# Designing a minibinder against a hydrogenase maturation protease

A phenylalanine, large, flat and hydrophobic, sits on one helix of this hydrogenase maturation protease from Desulfobacterales bacterium. The surrounding site mixes leucines, polar residues and a second phenylalanine on a loop.

Target sequence: MTPILFIGIGNEFRQDDGAGVYIARELKKKKLEGVVIKEHRGEGFDLMDLWKAFKKVVLFDAASSGAAPGTIHRFEIPPDEVSKTVFCCSTHAFSIADVINLAETLDQLPESLVVYGVEGKSFEQGEGLSCEVREAGQKIIKQVINNARY

Starting binder: SKEELLDLLKELNREYYKMVESGASEEEFEKFISSYREKVEEIKKNDPDVQKLIDLFFNILYKMRDAYLN

Computed backbone of the complex, before any changes:
């Protein structure tokens, strides 16, 4: 059985940009069987190296699209397209949308890729999630555990 | 080849963030960008997918320069 890879994306020192990292760390506490859980800053194409050996991959990241804080965005690839406007919330040169587009061009996407984005409230320096983002994270954790029970 | 471009992109990404952390000068950064532009120009354009990756590479170099200098 091939394990499912969960990757928490973000920077825990930029408030709600730590949403993906929070989700990953909470999932680690559940000690799920058949899963591998990793963290990544989202700033590099080496993300494709992380998922190279996996058939099923789930990414968790913060979003900034103008939707209400705590809004959950979910993309299944295939067939969905990841919106750059959802995942372009930072001054960094790359987003996970850029990485996914590159991986598609290189034929290096996993067989199943699911991306969760949590709309953030604040991305200032500092630790801690807003209430809305933390609550959304808990909802995602519950959904993911239910799907990963196999 | 696509593999050559991917390897070059991974190297570019790692070296870029090293330069950001070290606080490299604008002159050092421009030399860095120019060296990777030259490396990409040496890659053989033998199909449309390679051209797409080259275009993505130049767009990334542009974004890196803009982010670093602003």
């Amino acid at each position: 059985m091939t394990p499912i890879l969960f990757i928490g994306i973000g920077n825990e020192f930029r408030q709600d940009d730590g949403a993906g990292v929070y989700i990953a760390r909470e999932l680690k506490k559940k000690k799920l069987e058949g899963v591998v859980i990793k963290e990544h800053r989202g700033e590099g194409f080496d993300l494709m190296d992380l998922w190279k050996a996996f058939k099923k991959v789930v990414l968790f990241d913060a979003a900034s699209s103008g939707a209400a804080p705590g809004t959950i965005h979910r993309f299944e690839i295939p067939p969905d397209e990841v919106s750059k406007t959802v995942f372009c919330c930072s001054t960094h040169a790359f987003s996970i949308a850029d990485v996914i587009n590159l991986a598609e061009t290189l034929d290096q996407l996993p067989e199943s890729l699911v991306v969760y984005g949590v709309e953030g409230k604040s991305f200032e320096q500092g630790e801690g999630l807003s209430c809305e983002v933390r609550e959304a994270g808990q909802k995602i954790i519950k959904q993911v555990i239910n799907n990963a029970r196999y | 080849s696509k593999e050559e471009l991917l390897d070059l992109l991974k190297e570019l990404n790692r070296e870029y963030y090293k330069m950001v952390e070290s606080g490299a000068s604008e002159e050092e950064f421009e030399k860095f960008i120019s060296s990777y532009r030259e490396k990409v120009e040496e890659i053989k354009k033998n199909d449309p997918d390679v051209q797409k990756l080259i275009d993505l590479f130049f767009n990334i170099l542009y974004k890196m320069r803009d982010a670093y200098l602003n």

The structures and binding effects described here may be plausible, but all were computed and none measured. The starting binder, 70 residues in three helices, could not be placed reliably on the target. Each candidate added mutations to the best binder so far, the incumbent, and was compared with it.

## The two phenylalanines and their neighbours

The first candidate, p.Asn13Tyr in helix 1 with p.Ala67Gln in helix 3, was a better predicted binder and became the incumbent. Tyr13 lay against the target's Gly44, Phe45 and Phe94, while Gln67 hydrogen-bonded to the backbone of target Ala93. An aromatic ring plausibly suits those phenylalanines better than a small amide, though either mutation could have helped.

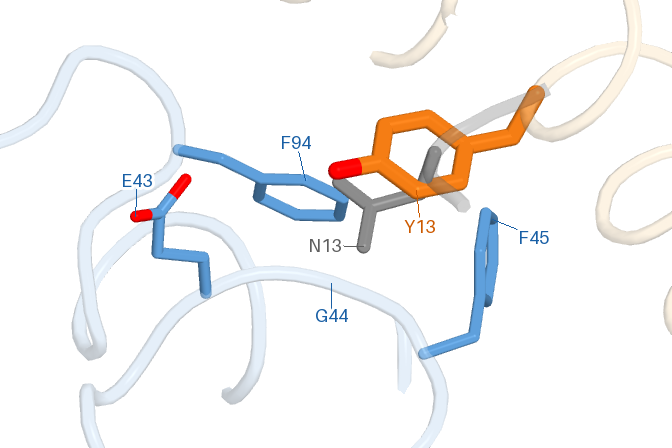
The p.Asn13Tyr mutation beside target Gly44, Phe45 and Phe94, with the old side chain gray, the new one orange and target residues blue. Dashes in these pictures mark polar contacts in a single prediction; the text follows the consensus of the predictions, so the two can differ.

With p.Glu30Asp, p.Leu53Gly and p.Ile60Val, predicted affinity was higher, and all three were kept. Position 30, in helix 2, made no lasting contact. In helix 3, Gly53 only grazed the target's Leu102 and Thr105, where leucine had packed, and Val60 kept target Phe94 and Asp98 but left Leu102. Smaller residues may have let the helix settle more comfortably.

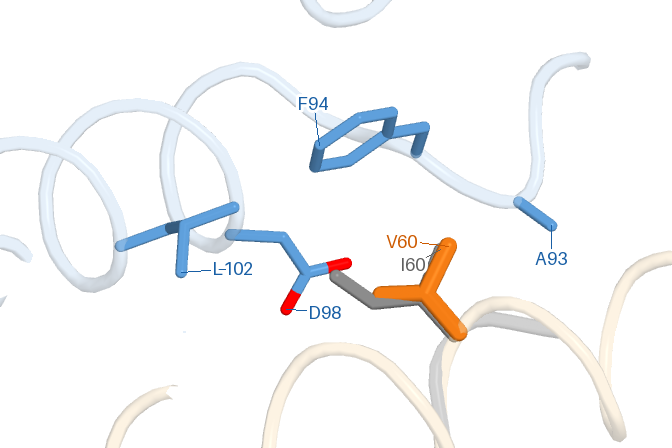
The p.Ile60Val mutation beside target Phe94, Asp98 and Leu102.

Pairing p.Tyr13Phe with p.Leu56Met gave a much poorer predicted binder. Phe13 lacked tyrosine's hydroxyl but still met both target phenylalanines, adding Glu43 and Gly44. Met56 kept target Asn101 and exchanged Asp98 for Leu102. These contacts did not explain the drop.

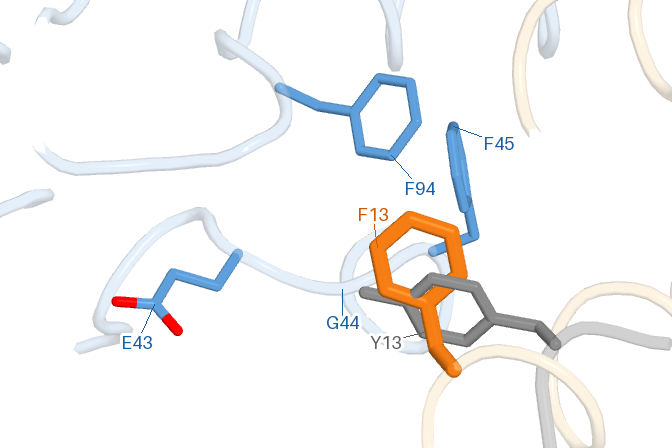
The p.Tyr13Phe mutation beside target Glu43, Gly44, Phe45 and Phe94.

## The surface around target Asn101

Predicted affinity was lower with p.Leu56Arg and p.Met64Phe. Leu56 had rested on the target's Asp98 and Asn101, whereas Arg56 merely brushed Asn101. Phe64, like methionine, touched target Ala93. The binder's Lys63 lost its salt bridge to Asp98 and its hydrogen bond to Ala93, and approached the like-charged target Lys84, suggesting a disturbed helix 3.

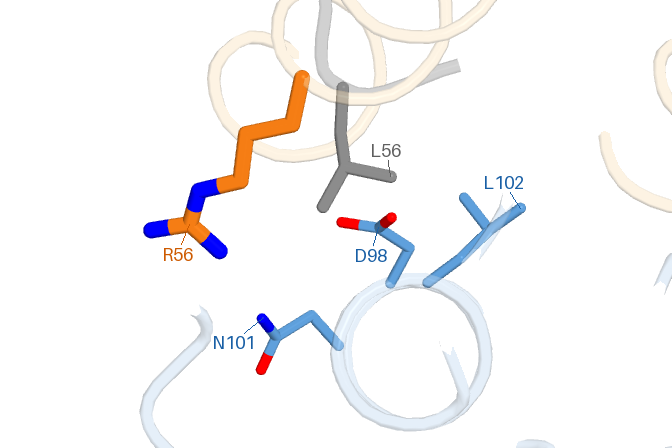
The p.Leu56Arg mutation beside target Asp98, Asn101 and Leu102.

The candidate carrying p.Glu21Asp and p.Leu56Ile was a better predicted binder and took over as incumbent. Position 21, in helix 1, stayed off the interface. Ile56 kept the target's Asn101 and traded Asp98 for Leu102. Methionine had made the same trade in a poorer candidate, so any benefit may have come from isoleucine's compact, branched shape.

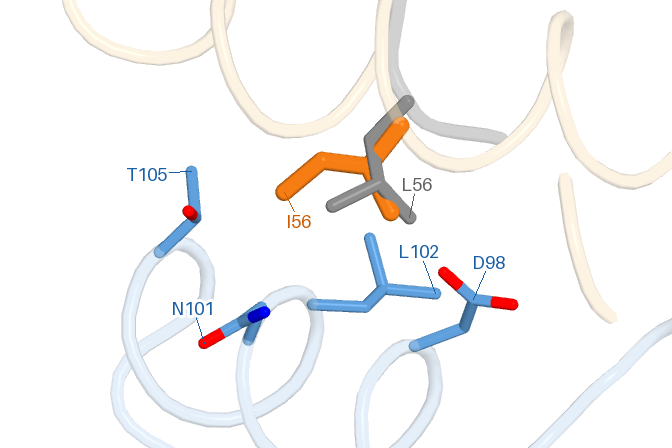
The p.Leu56Ile mutation beside target Asp98, Asn101 and Leu102.

## The hydrophobic centre

Together, p.Leu6Arg, p.Tyr13Leu and p.Val50Asp made predicted affinity far lower. No reliable binding mode remained. In the incumbent, Leu6 had touched the target's Phe45, Leu106 and Gln108, Tyr13 had covered both phenylalanines, and Val50 had skimmed target Thr105. Adding charge to this hydrophobic surface while removing a ring probably weakened the packing.

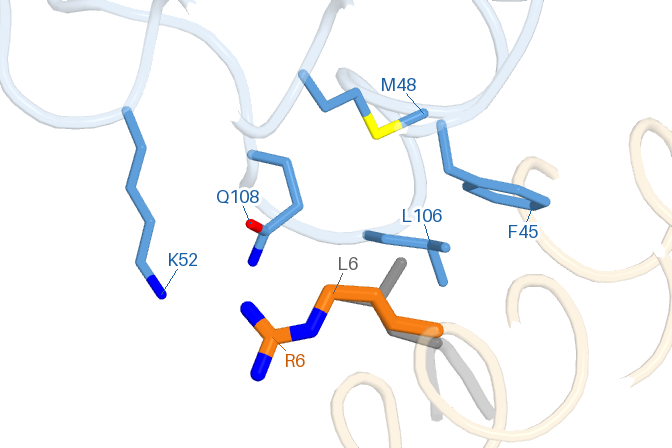
The p.Leu6Arg mutation, overlaid on the earlier design's pose, beside target Phe45, Leu106 and Gln108.

A much poorer predicted binder came from p.Ile56Trp with p.Val60His. The model could no longer place it with confidence. Ile56 had fitted against the target's Asn101 and Leu102, and Val60 against Phe94 and Asp98; two rings may have been too bulky there.

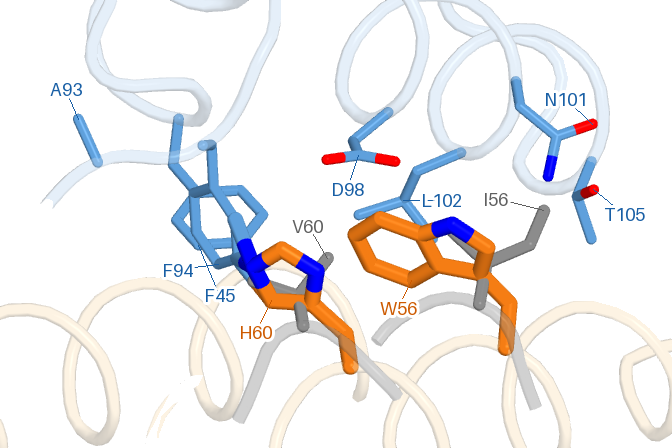
The p.Ile56Trp and p.Val60His mutations near target Phe94, Asp98, Asn101 and Leu102.

For p.Leu9Glu with p.Gly53Trp, predicted affinity was far lower. Again the binder's position was uncertain. Glutamate put a charge where Leu9 had met the target's Phe45, and tryptophan added great bulk beside target Leu102 and Thr105. Either could have disrupted the fit.

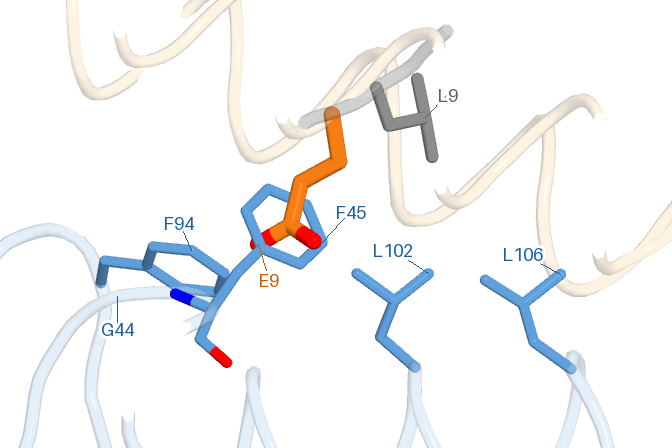
The p.Leu9Glu mutation, overlaid on the earlier design's pose, near target Phe45, Phe94 and Leu102.

## The charged rim and the outer helix

The combination of p.Lys2Arg and p.Lys63Ala was a much poorer predicted binder. It had no dependable docked arrangement. Lys2 had lain on the target's Leu106 and paired with Asp107, while Lys63 had linked to target Asp98 and the Ala93 backbone. Arginine kept the charge but changed its geometry, and alanine could make neither polar link, so both ends of the interface may have loosened.

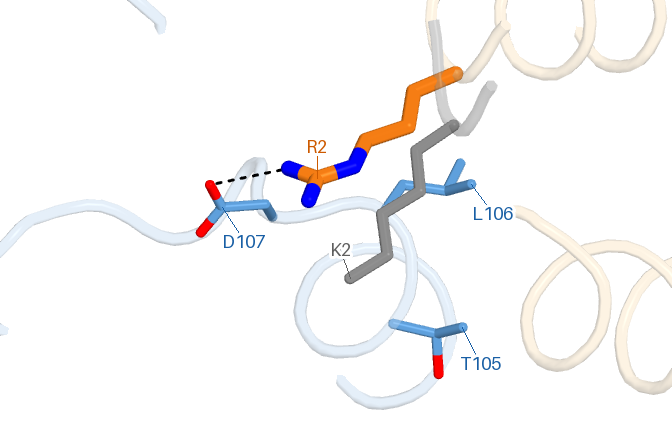
The p.Lys2Arg mutation beside target Thr105, Leu106 and Asp107.

Two helix 2 mutations, p.Phe29Leu and p.Glu42Ala, gave higher predicted affinity and were carried forward. Neither position touched the target consistently. Elsewhere, the binder's Lys52 gained target Thr105, while Tyr13 left target Gly44 and Phe57 left target Phe94. The effect was presumably indirect, perhaps through the packing of the helical bundle.

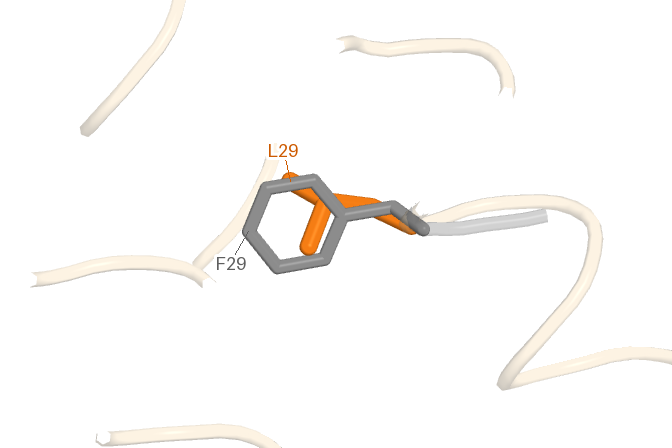
The p.Phe29Leu mutation, with no target residue close enough to draw.

With p.Lys63Ala and p.Arg65Lys, predicted affinity was essentially unchanged, and the incumbent stayed. Ala63 gave up the links to the target's Asp98 and Ala93, and position 65 remained out of contact. Gln67 gained a hydrogen bond to the backbone of target Thr91, and Phe57 regained target Phe94, which may have compensated.

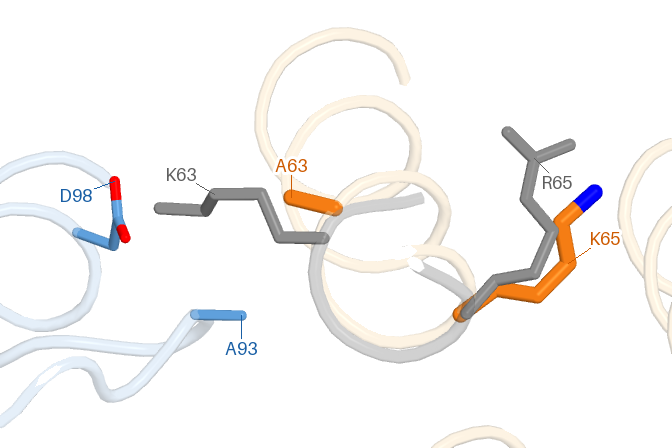
The p.Lys63Ala and p.Arg65Lys mutations, with target Ala93 and Asp98.

Introducing p.Lys10Trp, p.Val60Leu and p.Gln67Thr produced a much poorer predicted binder. Trp10 still touched the target's Phe45 but could not form lysine's salt bridge with Asp49. Leu60 kept valine's partners, the shorter Thr67 fell away from target Ala93, and Lys63 lost its hydrogen bond there. With Leu5 and Leu6 also shedding contacts, the damage appeared widespread.

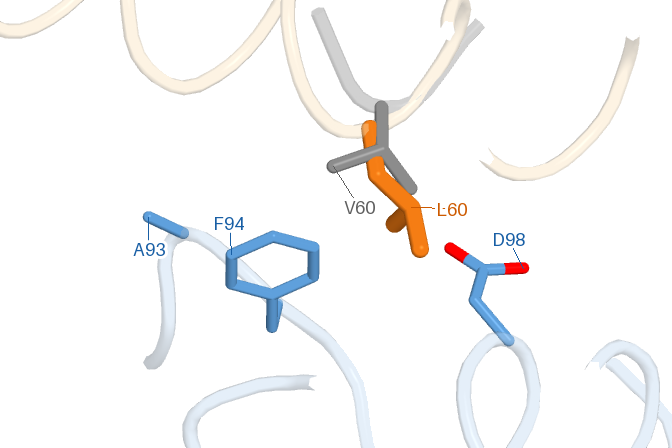
The p.Val60Leu mutation beside target Ala93, Phe94 and Asp98.

Predicted affinity was lower for p.Lys39Arg with p.Lys63Ala. Position 39, in helix 2, stayed clear of the target. Ala63 again lost the links to target Asp98 and Ala93, this time without new contacts to Thr91 or Phe94. Across its three pairings, Lys63 looked useful but not always necessary.

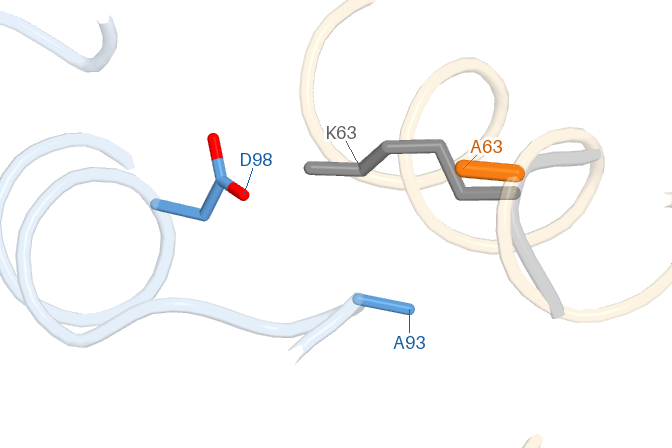
The p.Lys63Ala mutation beside target Ala93 and Asp98.

The candidate with p.Asp7Asn and p.Lys31Arg was neither a better nor a poorer predicted binder, and was not kept. Both were conservative substitutions, in helices 1 and 2, at positions without persistent target contact.

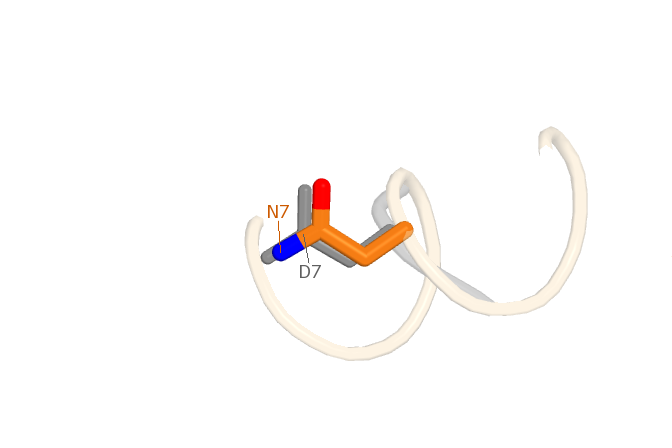
The p.Asp7Asn mutation, with no target residue near enough to show.

## Helix 1, from target Phe45 to Leu106

Combining p.Leu6Gln with p.Lys52Tyr left predicted affinity far lower. Gln6 hydrogen-bonded to the target's Gln108 but lost Phe45. Tyr52 met target Asn101 instead of Thr105, and Ile56 slipped off target Leu102. The new hydrogen bond apparently did not repay the lost hydrophobic packing.

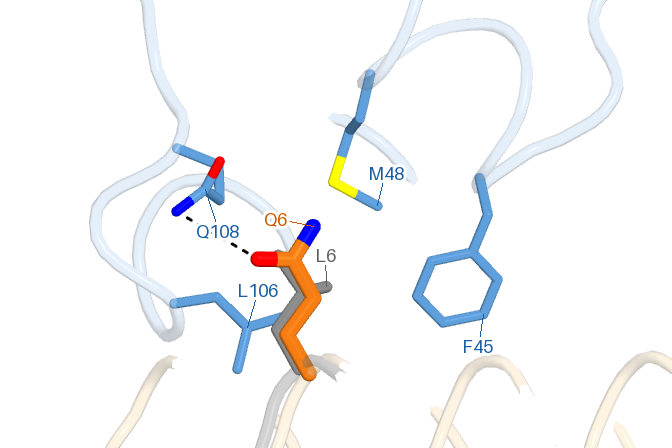
The p.Leu6Gln mutation beside target Phe45, Leu106 and Gln108.

The set p.Lys2Ala, p.Lys10His and p.Phe57Val yielded a much poorer predicted binder. Ala2 kept the target's Leu106 but lost the Asp107 salt bridge and a hydrogen bond to the Thr105 backbone. His10 left target Phe45 and offered Asp49 a hydrogen bond in place of a salt bridge. The smaller Val57 still reached Phe45, though Leu6 no longer did. Charge pairing and hydrophobic cover probably both suffered.

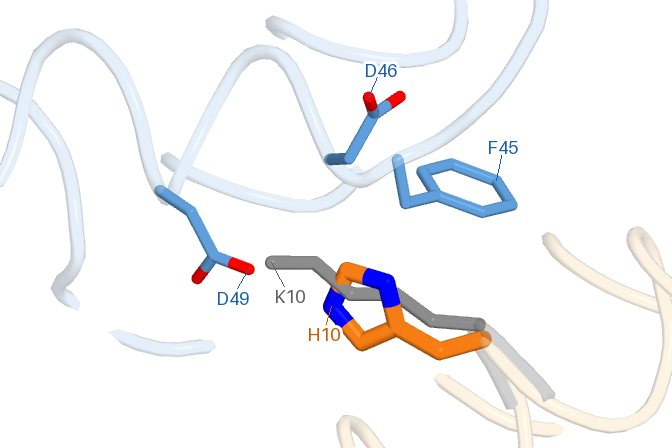
The p.Lys10His mutation, with the old binder overlaid on the new pose, beside target Phe45, Asp46 and Asp49.

With p.Glu3Arg and p.Leu5Gly, predicted affinity was lower. Glu3 had only skimmed the target's Gln108, whereas Arg3 came near the target's own Lys52, a likely repulsion. Gly5 lost leucine's contact with target Leu106 and may also have made the helix less stable.

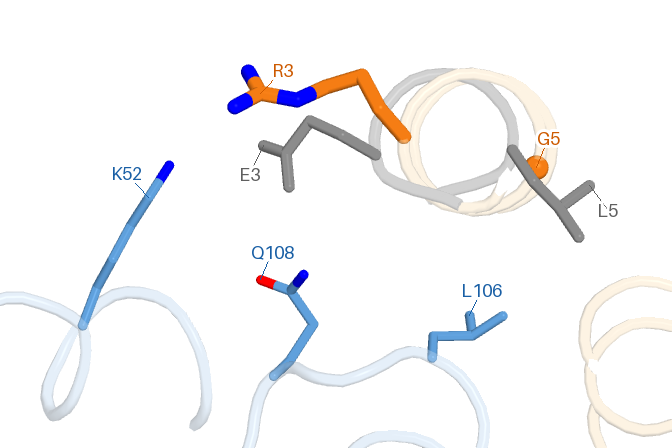
The p.Glu3Arg and p.Leu5Gly mutations near target Lys52, Leu106 and Gln108.

## The whole interface

The best design was the candidate that introduced p.Phe29Leu and p.Glu42Ala, retaining p.Asn13Tyr, p.Ala67Gln, p.Glu30Asp, p.Leu53Gly, p.Ile60Val, p.Glu21Asp and p.Leu56Ile. It was a far better predicted binder than the start, with a confidently modelled interface.

Final binder: SKEELLDLLKELYREYYKMVDSGASEEELDKFISSYREKVEAIKKNDPDVQKGIDIFFNVLYKMRDQYLN

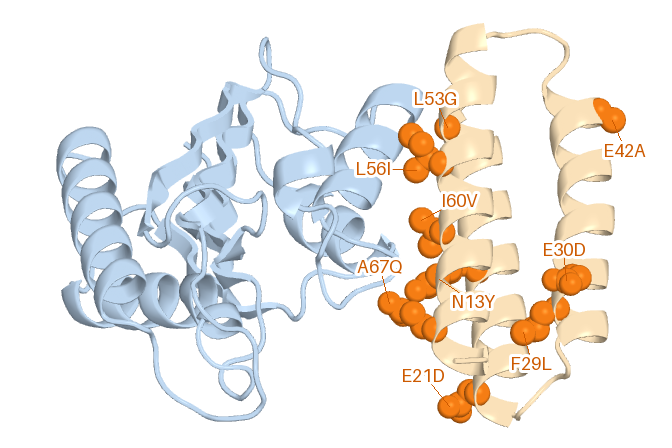
The whole final complex, with the target pale blue, the binder pale orange and side chains that differ from the start as orange spheres.

Since mutations always came in groups, individual preferences remain inferences. The predictions favored surrounding the target's Phe45 with the binder's Leu6, Leu9, Tyr13 and Phe57, with Tyr13 also reaching target Phe94, and Leu5 and Leu6 covering target Leu106. Along helix 3, they favored glycine at 53 and compact branched side chains at 56 and 60, against the target's Phe94, Asp98, Asn101 and Leu102.

At the rim, they favored lysines at binder positions 2, 10 and, less consistently, 63, paired with target Asp107, Asp49 and Asp98 respectively, plus a glutamine at 67 long enough to reach target Ala93. They argued against polar or charged replacements for the leucines facing Phe45, bulky rings at binder positions 53, 56 and 60, and positive charge near the target's Lys52.